Minibinder design against an HTH arsR-type domain-containing protein from unclassified Theionarchaea

Target sequence: MKVENLPEPVKKRPTALLILMYLRKKKKGETITEIAEGINITEAAVSKSVELLNRHNLVEKTYGSGKKGRRTTVVKLKK

Starting design: SKKEFLEELIKEFEKILKKIEKKGKDNEEFKDLVKWLAELAKDRAKKGSSDTSDDIQAFKGFDKFLTDDIKDS

All structures and binding effects described here were computed, and none was measured.

D55A caused a large predicted loss. Asp55, in the binder's third helix, had rested against target Pro14, and with alanine there the complex could not be modelled reliably. So modest a contact does not explain the size of the effect. The starting design remained the template.

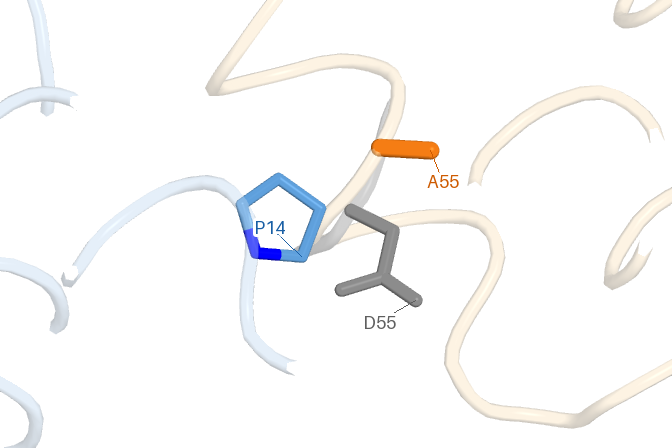
D55A beside target Pro14, with the old side chain gray, the new one orange and the target blue. Throughout, dashed lines are the polar contacts of just the one model drawn; the text follows the consensus of the predictions, so the two can differ.

G61M improved the modelled interface and became the template. Gly61, also in helix 3, had only grazed target Leu18, whereas methionine lay against Leu18, Ile39 and Asn40. Its long, flexible side chain probably covered greasy surface that glycine left bare, and it also suits a helix better. Binder Phe65 gained target Ile39 but left Lys25, and binder Leu33 left target Met21.

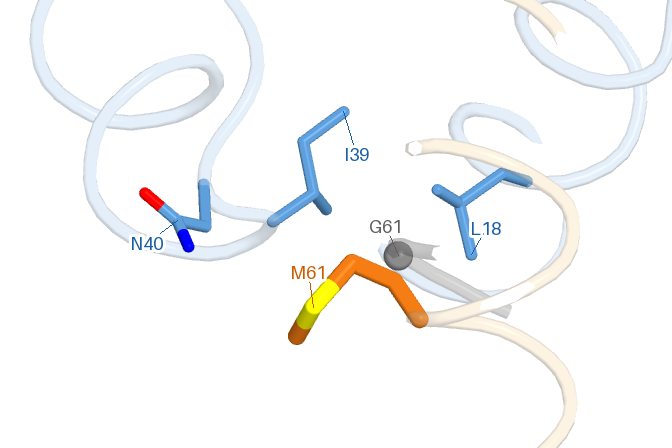
G61M with target Leu18, Ile39 and Asn40.

D54E made no appreciable difference to the prediction and was not kept. Both acids sat against target Ala45, and the longer one found no new partner.

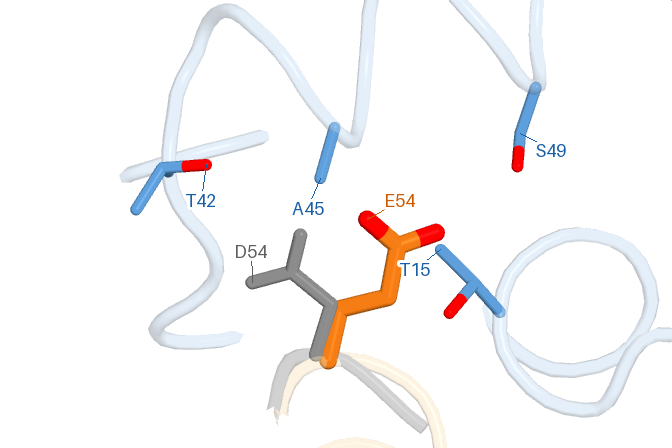
D54E with target Thr15, Thr42, Ala45 and Ser49.

The calculation strongly disfavored F59H. Binder Phe59 had packed against target Pro14, and the mutant gave no trustworthy binding arrangement. Proline stacks well on aromatic rings, and the smaller, more polar histidine may have been a poor substitute there or in the binder's own core.

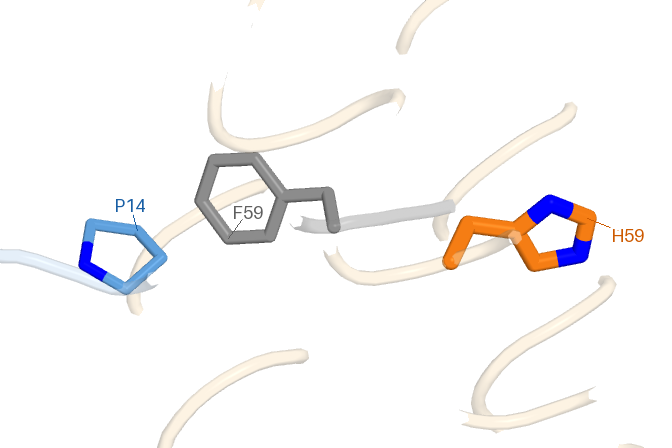
F59H beside target Pro14.

With Q57N/F62Y, the modelled interface deteriorated sharply. The shorter Asn57 lost the glutamine's hydrogen bond to the backbone of target Asn40 and nearly let go of Ile41. Tyr62 kept the phenylalanine's contacts with target Leu17, Leu18 and Met21 and added hydrogen bonds to the backbone of those leucines. Burying a hydroxyl in this greasy patch may have been costly, but the swaps were not tested separately.

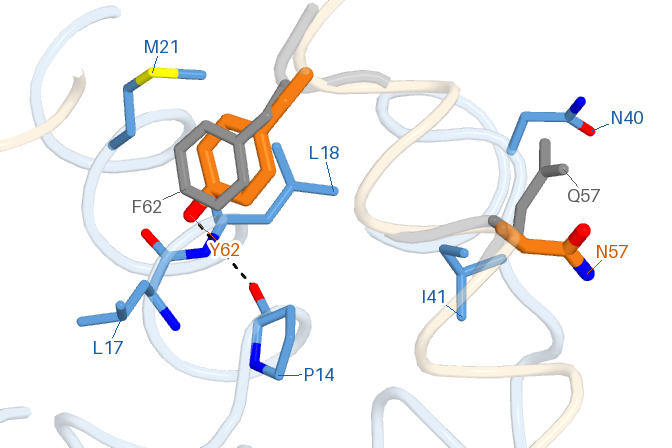
Q57N/F62Y with target Pro14, Leu17, Leu18, Met21, Asn40 and Ile41.

L33F/F62I brought a predicted gain and became the template. In helix 2, Leu33 had touched target Met1 and Val3, while Phe33 reached from Val3 to Leu17 and Met21. Ile62 gave up target Leu17, kept Leu18 and Met21, and touched Pro14. The aromatic ring had in effect changed helices, perhaps letting the pair fit this hydrophobic patch better. Binder Phe65 also gained target Tyr22, while binder Glu29 lost its salt bridge to target Arg24.

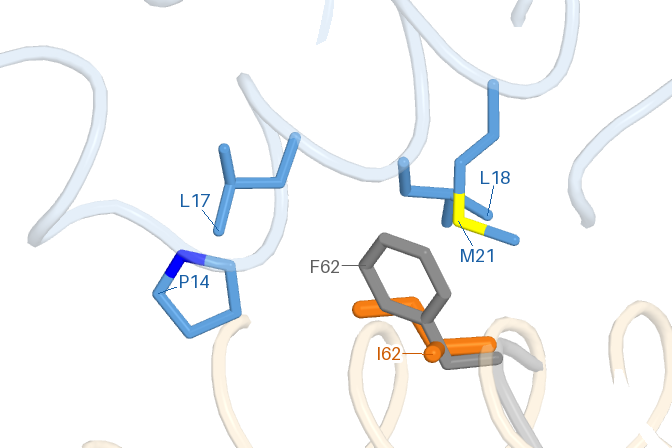
F62I with target Pro14, Leu17, Leu18 and Met21.

K18A left the prediction essentially unchanged and was not adopted. This position in the binder's first helix made no lasting contact with the target as either residue.

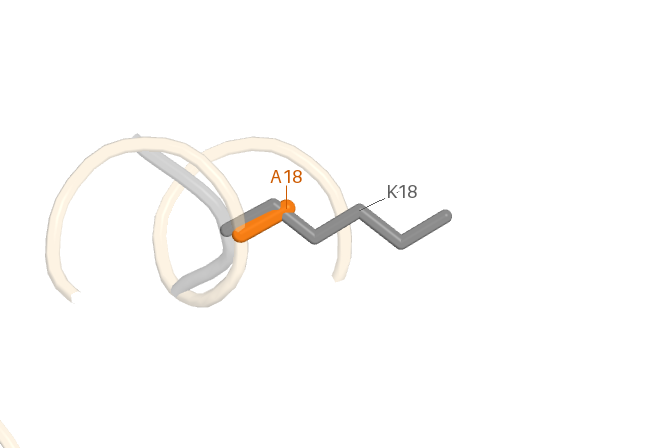
K18A, with no target residue close enough to be drawn.

A large predicted loss followed W36H/L37N, and no dependable complex emerged. Trp36, in helix 2, had lain against target Val3, Lys11 and Lys12 and hydrogen-bonded to the Lys11 backbone. Binder Leu37 had only brushed target Leu17, so any harm from the polar asparagine may have come through the binder's own packing.

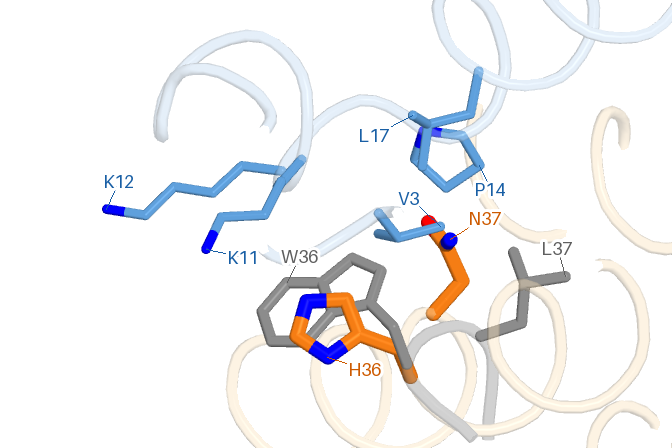
W36H/L37N with target Val3, Lys11, Lys12, Pro14 and Leu17.

D32N/D54E/D63I/F65M was favored by the calculation and became the template. Where Asp54 had only touched target Ala45, Glu54 now added a salt bridge to Arg13 and a hydrogen bond to Thr15. Met65 kept target Met21 and Tyr22, trading the phenylalanine's Leu18 and Ile39 for Lys25. Binder position 32 still only skimmed target Val3, and 63 stayed clear of the target. Contacts from binder Gln57 and Met61 to target Asn40, and from binder Ala58 to target Thr15, disappeared. The new polar bonds may have helped, but D54E alone had been neutral earlier, so no single swap can take the credit.

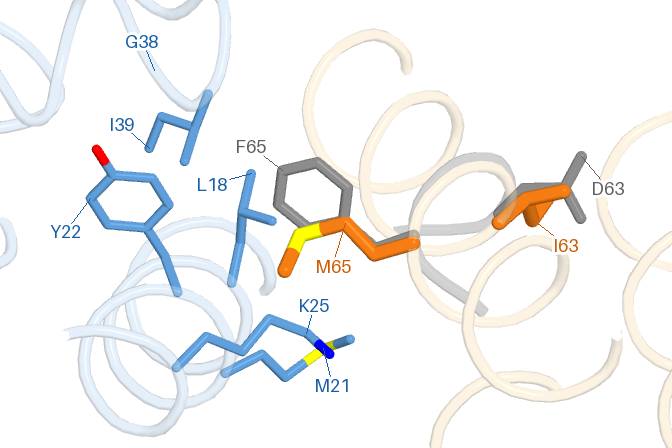
F65M and D63I with target Leu18, Met21, Tyr22, Lys25, Gly38 and Ile39.

The modelled interface deteriorated with E29D/L40V/E54N/D55E. Asp29 lost the glutamate's hydrogen bond to the backbone of target Met1 and sat near the like-charged target Glu4. Val40 held target Pro14 but no longer reached Lys12. Neutral Asn54 lost the bonds to target Arg13 and Thr15, while Glu55 stayed on Pro14. The shortened side chains could each have contributed, and the template was retained.

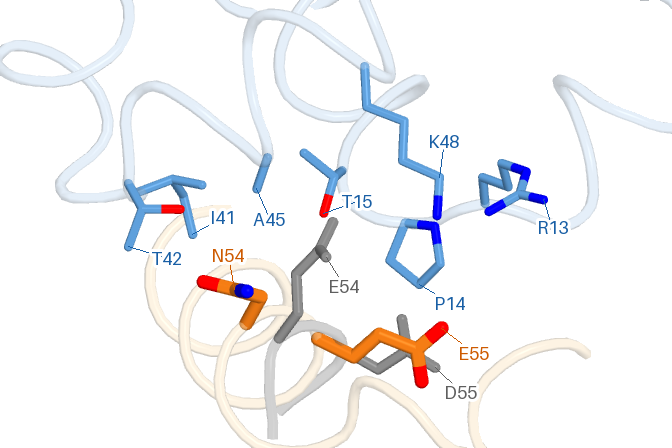
E54N and D55E with target Arg13, Pro14, Thr15, Ile41, Thr42, Ala45 and Lys48.

W36H/S50P/M61Q/S73Q was neutral in the calculation and was not carried forward. His36 preserved the tryptophan's contacts with target Val3 and Lys11, including the backbone hydrogen bond, which suggests that L37N was the more damaging half of W36H/L37N. Gln61 covered target Leu18 and Ile39 as methionine had and added Asn40, to whose backbone binder Gln57 bonded again. Binder loop positions 50 and 73 had no stable contact before or after.

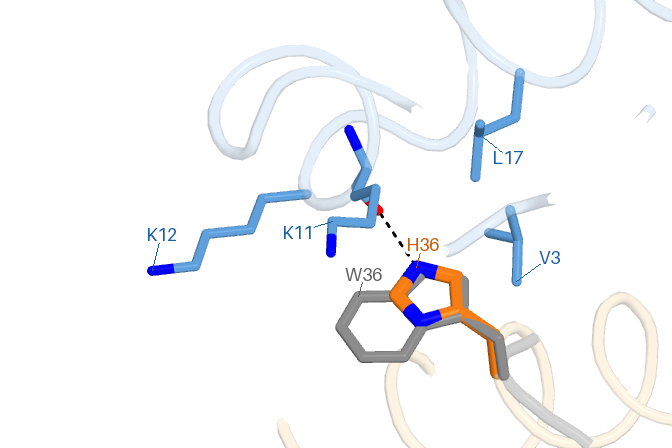
W36H with target Val3, Lys11, Lys12 and Leu17.

L40F/D55E/M65Y/L66M produced a large predicted loss. Tyr65 touched target Leu18 but abandoned the methionine's Met21, Tyr22 and Lys25, and Glu55 drew almost clear of Pro14. Phe40 kept target Lys12 and Pro14, and Met66 kept Met21. Binder Glu54 switched its hydrogen bond from target Thr15 to Thr42, and binder Ile62 touched target Pro14. The bulkier residues may have shifted how helix 3 sat.

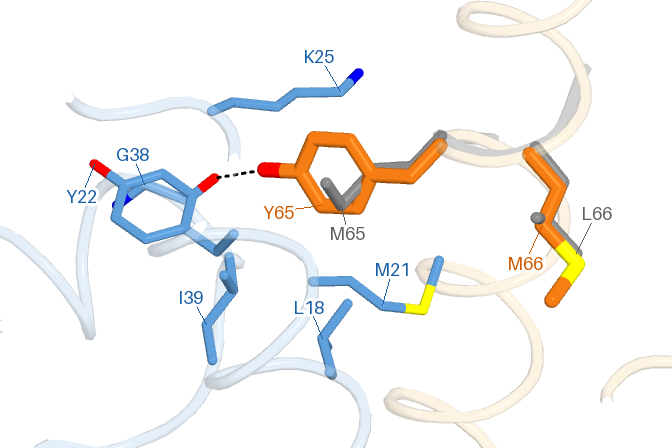
M65Y and L66M with target Leu18, Met21, Tyr22, Lys25, Gly38 and Ile39.

E39D yielded neither a predicted gain nor a loss, so the template stood. Neither acid at this helix 2 position engaged the target, although binder Glu29 picked up a hydrogen bond to the backbone of target Lys2.

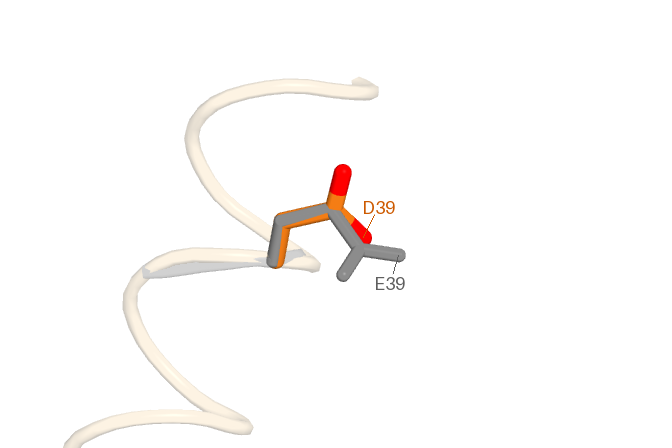
E39D, with no target residue near enough to be shown.

L37V/L40F/E54K/D69E was heavily disfavored by the calculation, which could not place the binder with confidence. Lys54 put a positive charge where glutamate had paired with target Arg13, making repulsion plausible. The other swaps altered binder Leu37 near target Leu17, binder Leu40 on target Lys12 and Pro14, and binder Asp69, the partner of target Lys25. Their shares of the loss are unknown.

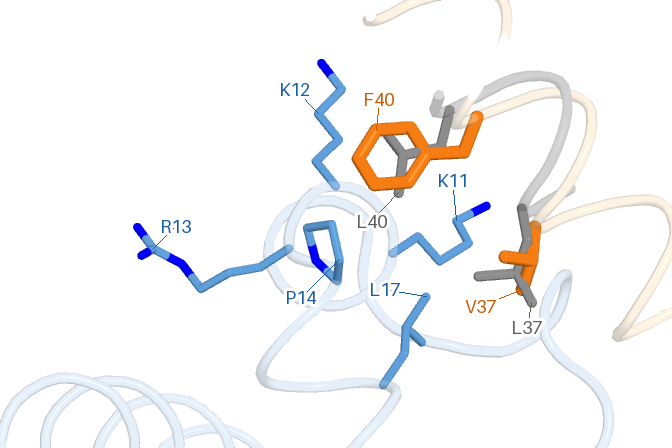
L40F and L37V with target Lys11, Lys12, Arg13, Pro14 and Leu17.

For W36Y/M61Q/I62L/D69E, predicted binding stayed about level, and the template was kept. Tyr36 matched the tryptophan's contacts with target Val3 and Lys11, hydrogen bond included, and added Leu17. Gln61 again added target Asn40, Leu62 kept Leu18 but lost Met21, and Glu69 maintained the salt bridge to Lys25. Each swap preserved much of the old residue's role, which may explain the tolerance.

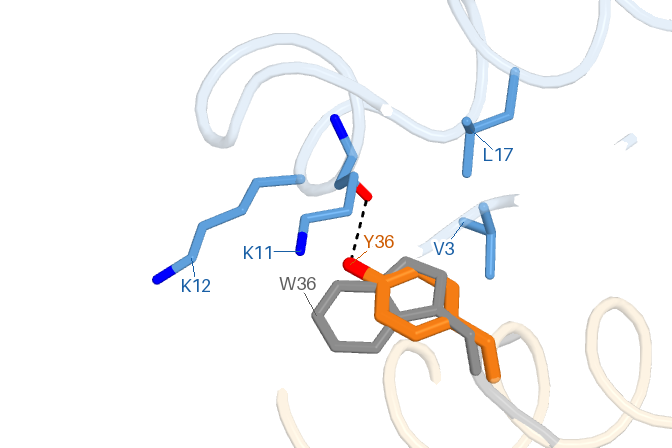
W36Y with target Val3, Lys11, Lys12 and Leu17.

L37Y/L40W led to a large predicted loss, with no credible complex. Big aromatic rings replaced the binder leucines near target Leu17 and against Lys12 and Pro14, and probably overfilled that space or disturbed the binder's fold.

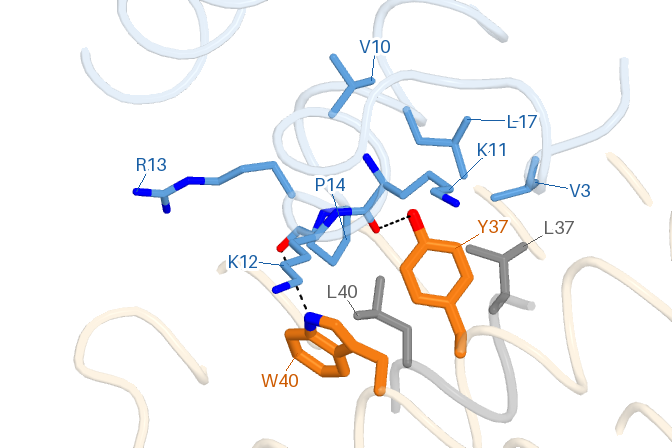
L37Y/L40W with target Val3, Val10, Lys11, Lys12, Arg13, Pro14 and Leu17.

The best design carried D32N/L33F/D54E/G61M/F62I/D63I/F65M. It showed a large predicted gain over the start, and its interface was modelled with confidence.

Final design: SKKEFLEELIKEFEKILKKIEKKGKDNEEFKNFVKWLAELAKDRAKKGSSDTSEDIQAFKMIIKMLTDDIKDS

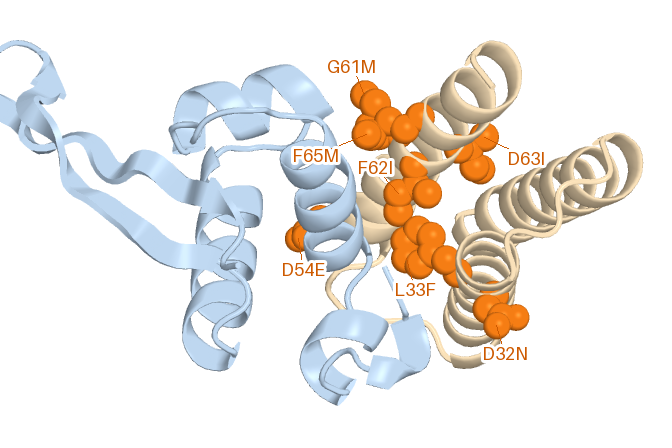
The final complex, with the target pale blue, the binder pale orange and the changed side chains as orange spheres.

Overall, the predictions favored hydrophobic cover of target Leu17, Leu18, Met21, Tyr22 and Ile39, supplied by binder Phe33, Met61, Ile62, Met65 and Leu66. Position 61 did well with a long side chain, and glutamine appeared to serve too. Target Pro14 was enclosed by binder Leu40, Asp55, Ala58 and Phe59, and single swaps at 55 and 59 were strongly disfavored. Binder position 36 accepted several rings able to hydrogen-bond to the target Lys11 backbone, while binder Arg44 bonded to that of target Lys12. Around the rim, the favored design set acids against the target's basic residues: binder Asp51 with Arg13 and Lys48, Glu54 with Arg13, and Asp69 with Lys25.

The calculation disfavored every mutant that replaced binder Leu37, Leu40 or Asp55, put tyrosine at 62 or 65, or removed the acid at 54. Most of these carried several swaps, so they mark changes to be wary of rather than isolated causes.